# Minibinder mutations against a Dactylosporangium CHRD domain-containing protein

Target, a CHRD domain-containing protein from Dactylosporangium: MRTVLTAAAALVVGATTGVTPAAAAPAPRSVSLSAYLSGAQEVPKGKGDPDATGIALLQLHRDGRLCYVLRVRNVGGDIDAAHLHRGRPGKNGPVSAPLAAPVWSGSVAACTRVGDRLAWRLRDDPERYYVNVHSSAYPDGALRGQLHRT

Starting minibinder, 74 residues: SFDKNNPEEREKAILAKVRRIIAEVAEFDDVETTIALAKSDYDSFSPEAKELLKSLLERNPKVSVEVVDDSELQ

Computed backbone of the complex, before any changes:
Amino acid sequence: MRTVLTAAAALVVGATTGVTPAAAAPAPRSVSLSAYLSGAQEVPKGKGDPDATGIALLQLHRDGRLCYVLRVRNVGGDIDAAHLHRGRPGKNGPVSAPLAAPVWSGSVAACTRVGDRLAWRLRDDPERYYVNVHSSAYPDGALRGQLHRT
Amino acid sequence: SFDKNNPEEREKAILAKVRRIIAEVAEFDDVETTIALAKSDYDSFSPEAKELLKSLLERNPKVSVEVVDDSELQ
């Protein structure tokens, strides 16, 4: 299983003028995350597509790029949006970031650079976040799944 | 639903995906997105669709598309 969007970031070397970071805080790290999506996980119970399943495989890079493959199957209607939300299982929560939707084929690969605060939270407590996929038949969400470290 | 093997419908869906993420990225100050597009899909675009995609991305620099070999999306 390969994450394809590890674009070689050209490292911009030496942009800082003589400032040493304050000691103690560890540098942000790269983390691997996954989510298993299903209609049964939509809230309230019964609102999702009972036939829909999916997987998200994600890499959060040190620079805050979230690179992912999102694949879904058996989604009724036309897929039209995907989001990262903050929310525990069984709860709906606000959109934290847009994701590229797996329009047409049910598959998408993309990288989304997220802000520093969201990147930190995803490294710290990924289970507070879920991936949600919408379609024309399920405008509030066809399938969702919580993020987990892999 | 739609015929997923219809090149015209596929082209329309891919362009809709790009427009959707452009609109959503605009709501976030520090979000940038690169979408991987399979070479077979890009090569099947009409000349008009290629020009439209180019124009959309030029006007919306927080979103980019990287054309990749189909094997990289397997």
């Amino acid at each position: 299983m390969r994450t394809v969007l590890t674009a070689a970031a050209a490292l911009v070397v030496g942009a800082t003028t003589g400032v040493t970071p304050a000691a103690a805080a560890p540098a942000p790290r790269s983390v691997s995350l996954s989510a298993y999506l299903s209609g049964a996980q939509e809230v309230p119970k019964g609102k999702g597509d009972p036939d829909a399943t999916g997987i998200a495989l994600l890499q959060l890079h040190r620079d805050g790029r979230l690179c992912y493959v999102l694949r879904v199957r058996n989604v009724g209607g036309d897929i039209d949006a995907a989001h990262l939300h903050r929310g525990r299982p069984g709860k709906n929560g606000p959109v934290s970031a847009p994701l590229a939707a797996p329009v047409w084929s049910g598959s998408v690969a993309a990288c989304t650079r997220v802000g520093d605060r969201l990147a930190w939270r995803l490294r710290d407590d990924p289970e507070r976040y879920y991936v949600n996929v919408h379609s024309s038949a399920y405008p509030d969400g066809a399938l969702r799944g919580q993020l987990h470290r892999t | 639903s739609f015929d997923k093997n219809n090149p015209e419908e596929r082209e329309k869906a891919i362009l809709a995906k790009v427009r959707r993420i452009i609109a959503e990225v605009a709501e976030f100050d520090d979000v940038e997105t690169t979408i991987a597009l399979a070479k077979s899909d890009y090569d099947s675009f009409s000349p008009e669709a290629k020009e439209l995609l180019k124009s959309l991305l030029e006007r919306n620099p927080k979103v980019s598309v990287e054309v990749v070999d189909d094997s990289e999306l397997q």

The site consisted of an exposed target strand and the surface beside it. The binder's first strand paired with that strand, with backbone hydrogen bonds from binder Glu32, Thr34 and Ala36 to target Arg113, Cys111 and Ala109, respectively. The binder's first helix ran from target Trp104 past Val103 to Pro98 and His83, and the following loop covered target Ser96 to Pro98.

All structures and binding effects here were predicted rather than measured, so experiments might show otherwise. Each mutant was built on the best design so far, called the incumbent.

## 1. D3E+T34S

The mutation set D3E+T34S was predicted to underperform the incumbent, here the starting design. Binder Asp3, in a loop, had grazed target Trp104, while Glu3 made no lasting contact. In the binder strand, Ser34 kept the backbone hydrogen bond to target Cys111. Serine lacks the branching that suits threonine to a strand, which may have mattered, but neither mutation was tested alone.

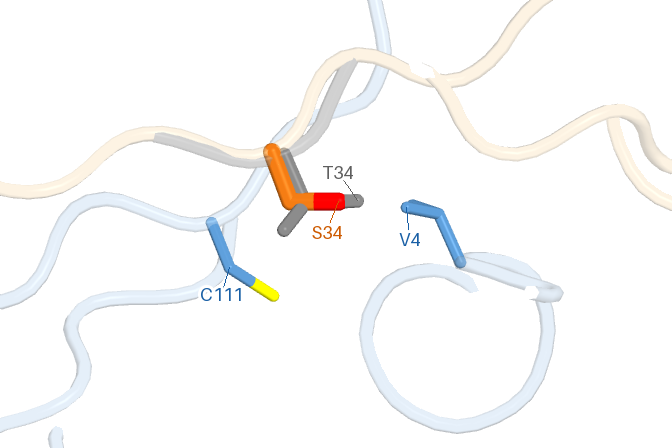
T34S near target Val4 and Cys111, with the old side chain in gray, the new one in orange and target residues in blue. Throughout, dashed lines are the polar contacts of just the one model drawn; a bond that most other predictions lack is treated as absent in the text.

## 2. N5Q+T34W

In the prediction, N5Q+T34W looked like a far worse binder than the incumbent. Binder Asn5 had only brushed target Trp104, whereas Thr34 had paired with target Cys111. The mutant could not be placed reliably on the target. A bulky indole in the middle of the paired strand seemed the likelier cause.

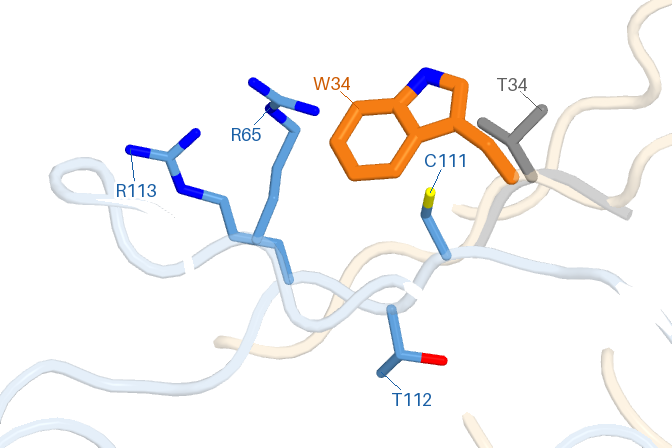
T34W with target Arg65, Cys111, Thr112 and Arg113.

## 3. E9F+R20M

E9F+R20M was expected to make the design bind the target worse. On the binder helix, Glu9 had rested against target Trp104, and Arg20 had lightly touched target Asp80 and Ala81. Both charged residues became hydrophobic. Phenylalanine can stack against tryptophan, but no dependable complex emerged to show such a contact or to explain the loss.

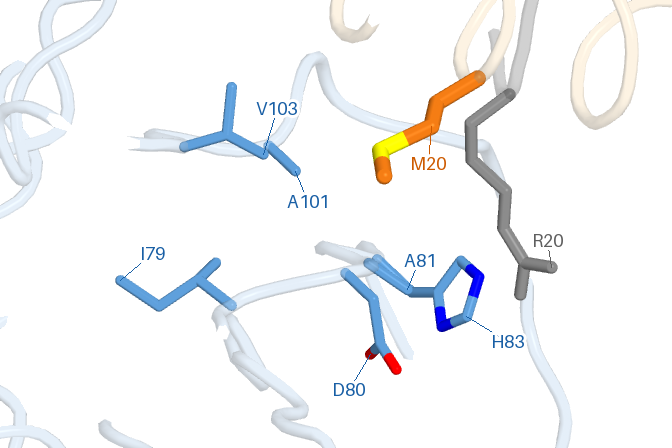
R20M with target Asp80, Ala81, His83 and nearby residues.

## 4. I21P+T34W

Put simply, I21P+T34W was predicted to make the binder stick much less tightly. Binder Ile21 had lain against target Pro98, and Thr34 had bonded to target Cys111; the mutant's binding position was uncertain. Proline tends to break helices, and tryptophan at position 34 had already appeared in a poor mutant, so either could have done the damage.

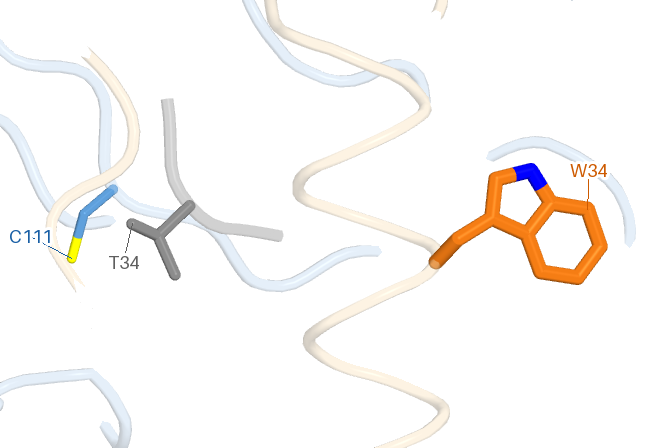
T34W beside target Cys111, with the mutant laid onto the earlier design's pose.

## 5. A13R+E24R

The affinity of A13R+E24R was estimated to be lower than the incumbent's. In the binder helix, Ala13 had sat against target Trp104, while Glu24 had hydrogen-bonded to target His83 and leaned on Pro98. Long, positive arginines may have fitted these spots poorly, though the modelled complex was too uncertain to tell.

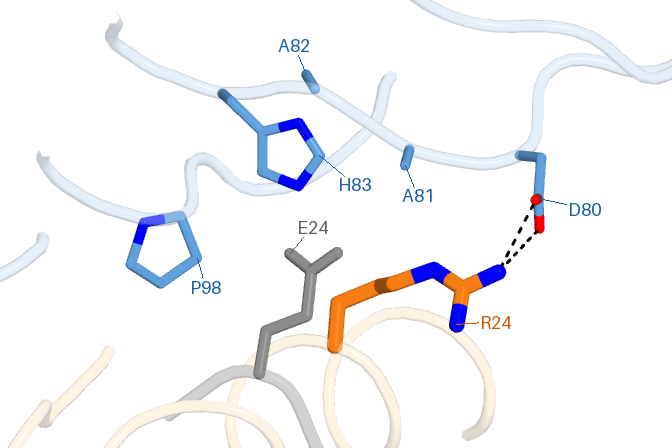
E24R with target Asp80, Ala81, Ala82, His83 and Pro98.

## 6. E32M+T34Y

Computed binding after E32M+T34Y was far worse than the incumbent's. Both mutations fell in the binder strand, at residues whose backbones had paired with target Arg113 and Cys111, and no clear binding mode remained. Again an aromatic residue at position 34 accompanied a large loss, suggesting little tolerance for bulk there.

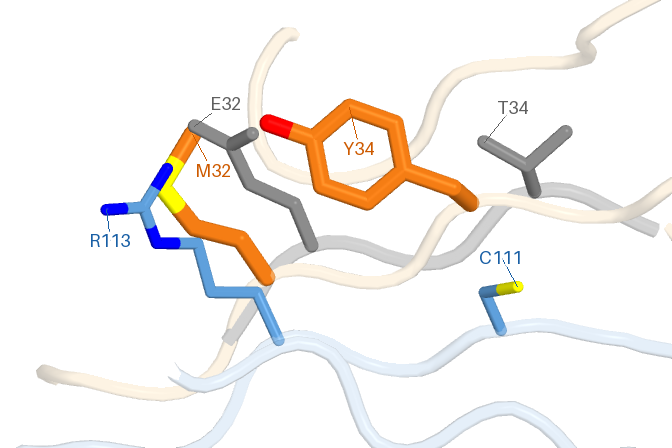
T34Y and E32M with target Cys111 and Arg113.

## 7. K4P+E24Q

Set against the incumbent, K4P+E24Q was predicted to outperform it by a wide margin. In the binder's opening loop, Pro4 gave up the contact Lys4 had made with target Trp104. On the helix, Gln24 exchanged glutamate's contacts with target His83 and Pro98 for hydrogen bonds to the backbone of target Ala82, Leu99 and Ala101. An amide can donate hydrogen bonds to backbone carbonyls, which a carboxylate cannot, so this plausibly contributed.

The binder also shifted. Its Lys17 reached target Trp104 and the backbone of Ser107, and its Arg20 met target Asp80, while its Ile21 left target Pro98 and its Phe28 left target Ser96. Both mutations were carried forward, their separate effects unknown.

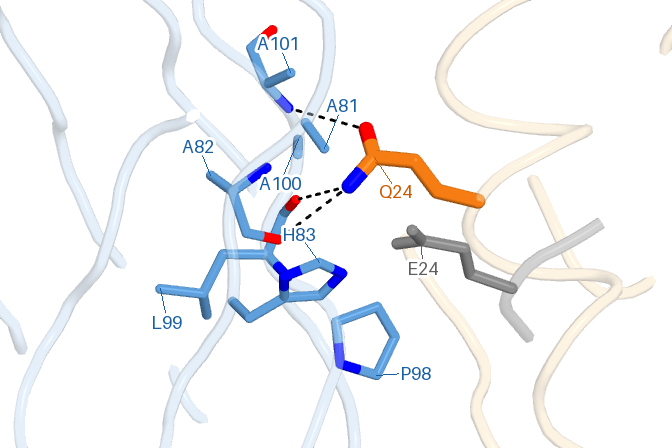
E24Q among target Ala82, His83, Pro98, Leu99 and Ala101.

## 8. Q24E+E72A

As modelled, Q24E+E72A looked like a much poorer binder than the new incumbent. Binder Glu24 returned to target His83 and Pro98, giving up glutamine's hydrogen bonds to the target backbone, and binder Lys17 lost target Trp104. In the binder's tail, Ala72 grazed target Thr3, where Glu72 had made no stable contact. A salt bridge also formed between binder Glu32 and target Arg113. The result suggested that glutamine mattered in this arrangement, although E72A could have shared the blame.

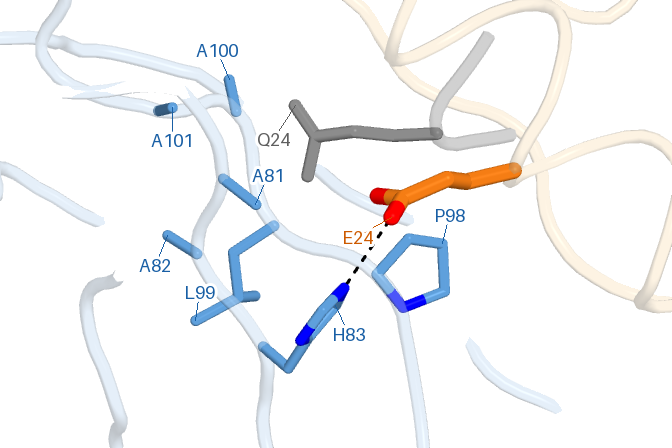
Q24E among target Ala82, His83, Pro98, Leu99 and Ala101.

## 9. K17G+V31E

K17G+V31E made predicted binding far worse. Binder Lys17 had lain across target Val103 and Trp104 and bonded to the backbone of Ser107; Gly17 scarcely reached the first two. Binder Glu31 still met target Pro98, but put a charge where valine had offered a nonpolar surface.

The binder moved, bringing its Ile14, Val18 and Ile21 to target Trp104 in place of its Phe2 and Ala13, and its Thr33 lost a hydrogen bond to target Thr112. A helix loosened by glycine and a partly buried charge were both plausible causes.

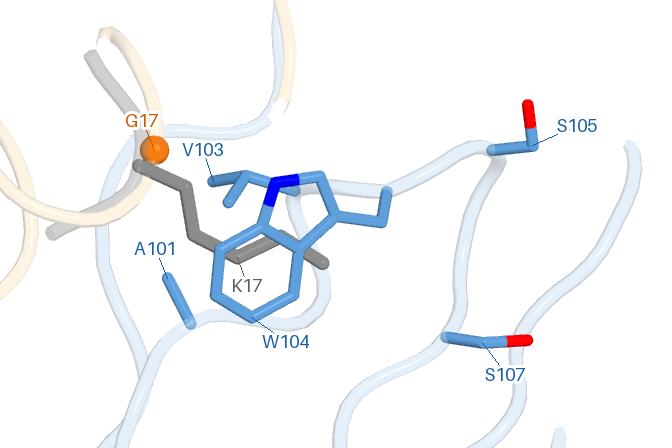
K17G with target Val103, Trp104, Ser107 and nearby residues.

## 10. E9K+K17M

In short, E9K+K17M was expected to make the binder stick more tightly. Binder Glu9 had no persistent contact in the incumbent, whereas Lys9 lay against target Trp104. Binder Met17 covered target Ala100, Ala101 and Val103, dropping lysine's contacts with Trp104 and Ser107. Both pairings made chemical sense, since lysine suits an aromatic face and flexible methionine suits a nonpolar patch.

The binder shifted again: its Ala13 moved from target Trp104 to Val103, its Arg20 met target Ala81, and its Ile21 met target Leu99. Binder Gln24 lost its bonds to target Ala82 and Leu99 and now sat at His83 and Pro98. This mutant became the incumbent.

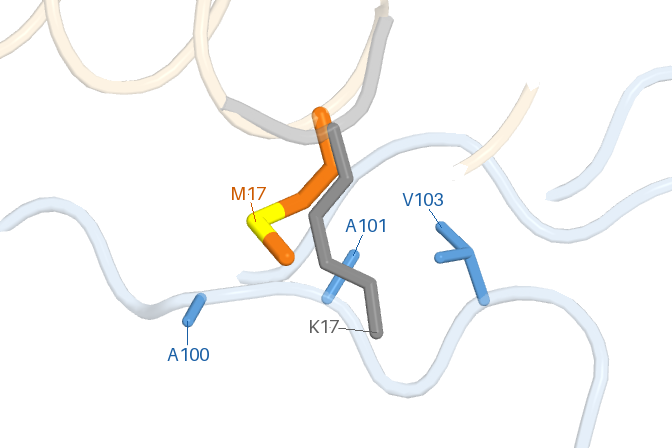
K17M with target Ala100, Ala101 and Val103, the old binder laid onto the new pose.

## 11. D30Y+T33S

The pair D30Y+T33S fell short of the incumbent in predicted binding. Binder Asp30, in the loop before the strand, had skimmed target Arg113 to Asp116, while Tyr30 settled against Val114 and Gly115. Binder Ser33 kept threonine's hydrogen bond to target Thr112. The contacts did not explain the loss, though serine's weaker preference for strands may have played a part.

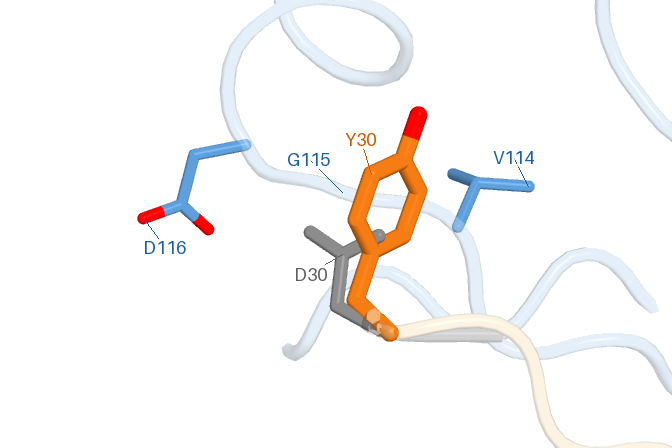
D30Y with target Val114, Gly115 and Asp116.

## 12. K9R+Q24G

The estimated affinity of K9R+Q24G was close to that of the incumbent, which was retained. Binder Arg9 lay on target Trp104 as lysine had. Binder Gly24 lost the hydrogen bond to target His83 and most of the contact with Pro98, and binder Arg20 left target Ala81. The side chain at position 24 apparently mattered less in this arrangement, unless arginine offset its removal.

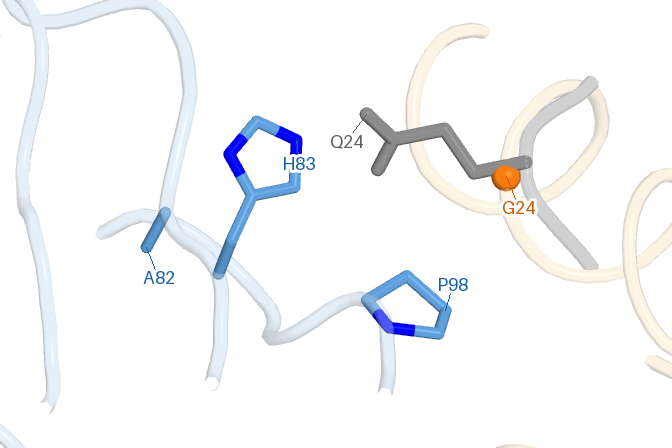
Q24G with target Ala82, His83 and Pro98.

## 13. D30W+T33G

Modelled binding after D30W+T33G was much weaker than the incumbent's. Binder Asp30 had been peripheral, but Thr33 had hydrogen-bonded to target Thr112. The mutant had no trustworthy placement. Glycine removed the hydroxyl and may have loosened the strand, though the large tryptophan could also have interfered.

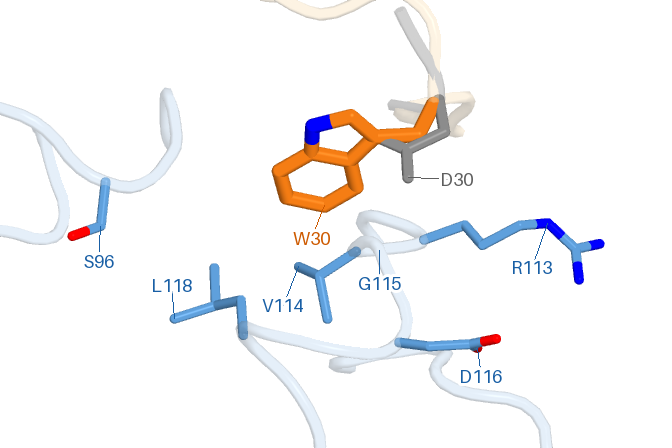
D30W near target Ser96 and Arg113 to Asp116, with the mutant laid onto the earlier design's pose.

## 14. I21L+T34A

I21L+T34A looked like a far worse binder than the incumbent in the prediction. Binder Ile21 had contacted target Leu99 and Ala100, and Thr34 had paired with target Cys111; the new contacts could not be established. Alanine can make the same backbone bonds as threonine, so any harm from it may have come through a less stable strand. Leucine's different shape was another possibility.

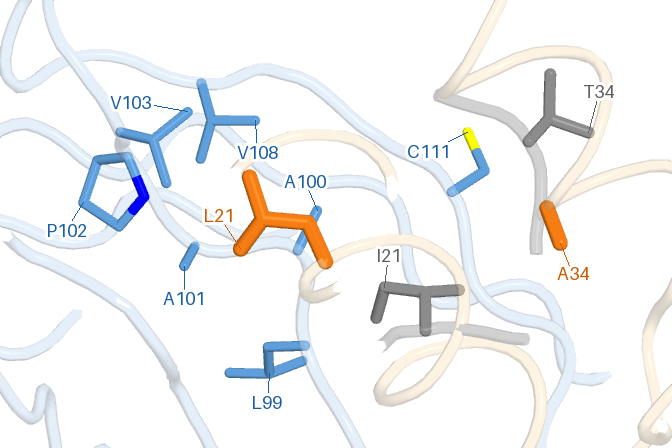
I21L and T34A near target Leu99, Ala100 and Cys111, with the mutant laid onto the earlier design's pose.

## 15. D30Y+E32S

D30Y+E32S was predicted to leave binding about the same, and the incumbent stayed. Binder Tyr30, like aspartate, made only glancing contact with target Arg113 and Gly115. Binder Ser32 preserved the backbone bond to target Arg113, suggesting that the glutamate side chain was dispensable. Elsewhere, binder Ala13 gained target Trp104 and binder Phe28 gained target Val95. Tolerance of D30Y here hinted that T33S had been the liability in mutant 11.

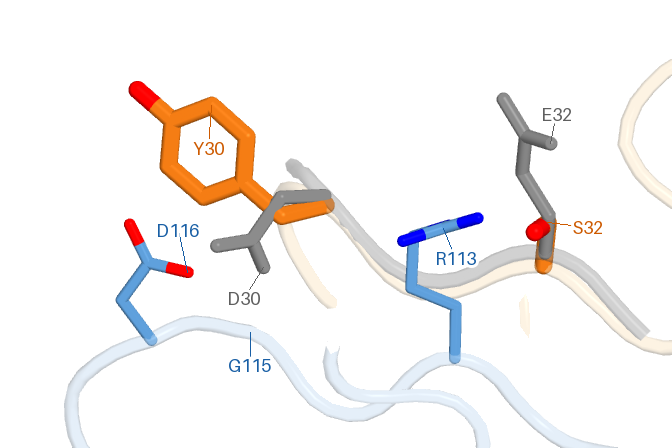
E32S and D30Y with target Arg113, Gly115 and Asp116.

## 16. D30Q+I35W

Put simply, D30Q+I35W was computed to loosen the binder's hold greatly. Both binder positions had been marginal to the interface. Gln30 now met target Gly115 and bonded to the backbone of Asp116, while binder Trp35 rested on target Ala110. These added contacts did not account for the loss; tryptophan may have disturbed the binder's own packing around the strand.

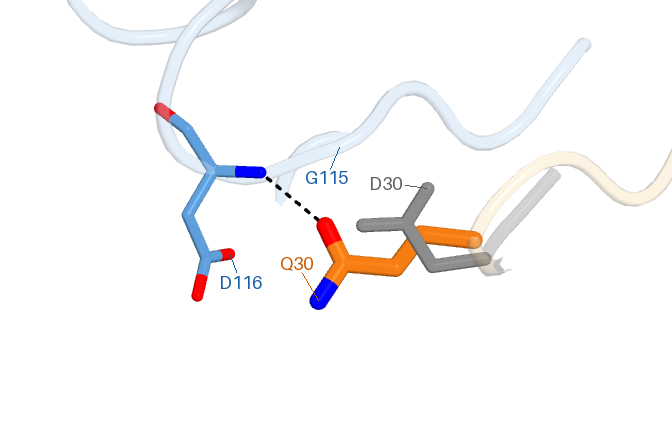
D30Q with target Gly115 and Asp116.

## 17. Q24E+V31I

The affinity of Q24E+V31I was estimated to be higher than the incumbent's. Binder Glu24 kept glutamine's contacts with target His83 and Pro98, so this exchange cost no hydrogen bonds, unlike in mutant 8. In the binder loop, Ile31 covered target Ala97 as well as the Pro98 that valine had touched. The larger nonpolar surface plausibly helped, even though binder Arg20 left target Ala81 and binder Ile21 left target Ala100. Both mutations were carried forward.

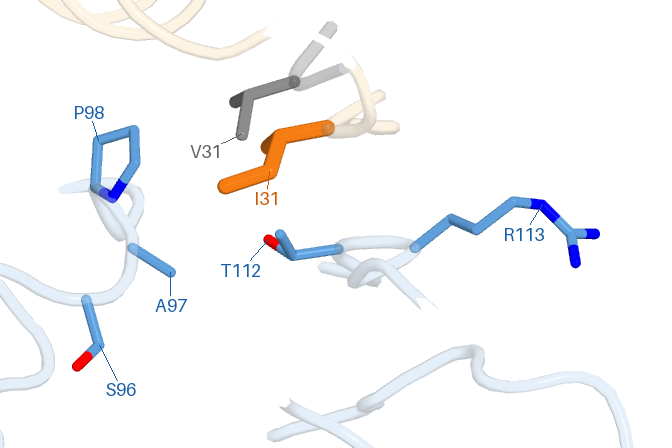
V31I with target Ser96, Ala97, Pro98, Thr112 and Arg113.

## 18. I31L+P61A

Predicted binding after I31L+P61A was on par with that of the incumbent, which was kept. Binder Leu31 retained target Ala97 and Pro98 and added Thr112 and Val114, and binder Ile35 gained target Ala100. Binder loop position 61 had no regular target contact as either residue. Leucine and isoleucine thus seemed similarly suitable at position 31.

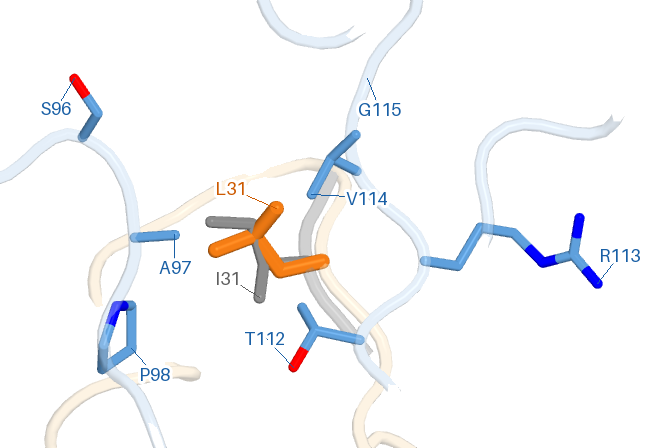
I31L with target Ala97, Pro98, Thr112, Val114 and nearby residues.

## Final design

The best design was mutant 17, which differed from the start by K4P+E9K+K17M+V31I, position 24 having returned to glutamate. It was predicted to bind far better than the starting design, and its interface was modelled with confidence.

Final sequence: SFDPNNPEKREKAILAMVRRIIAEVAEFDDIETTIALAKSDYDSFSPEAKELLKSLLERNPKVSVEVVDDSELQ

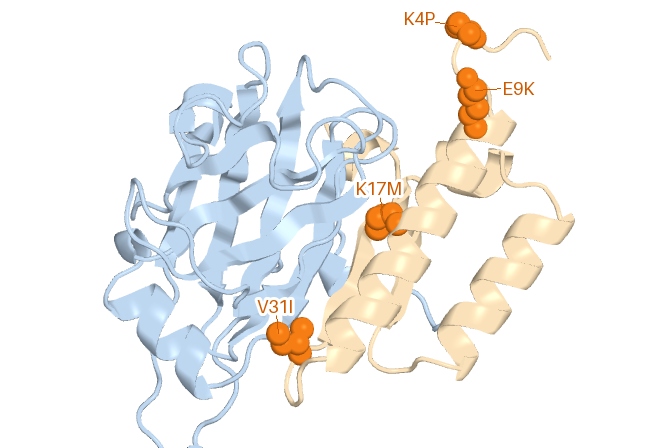
The final complex, with the target in pale blue, the binder in pale orange and side chains that differ from the start as orange spheres.

## What this target wants from a binder

The predictions favored a binder strand paired through positions 32, 34 and 36 with target Arg113, Cys111 and Ala109, with threonine at positions 33 and 34. Every mutant that replaced either threonine fared worse, whereas position 32 accepted serine. Because mutations came in pairs, all such single-position preferences remained inferences.

Along the binder helix, the predictions favored lysine or arginine at position 9, which joined Arg10 against target Trp104. They also favored nonpolar cover of target Ser96 to Val103, supplied by the binder's small Ala13, its Met17, Ile21 and Phe28, and isoleucine or leucine at position 31. Position 24 depended on how the binder sat: glutamine was preferred when it reached the target backbone, while glutamate served beside target His83.

The predictions disfavored mutants with aromatic residues at binder positions 34 or 35, proline at 21, glycine at 17 or 33, or a negative charge at 31. Extra contacts from position 30, at the edge of the site, brought no predicted gain.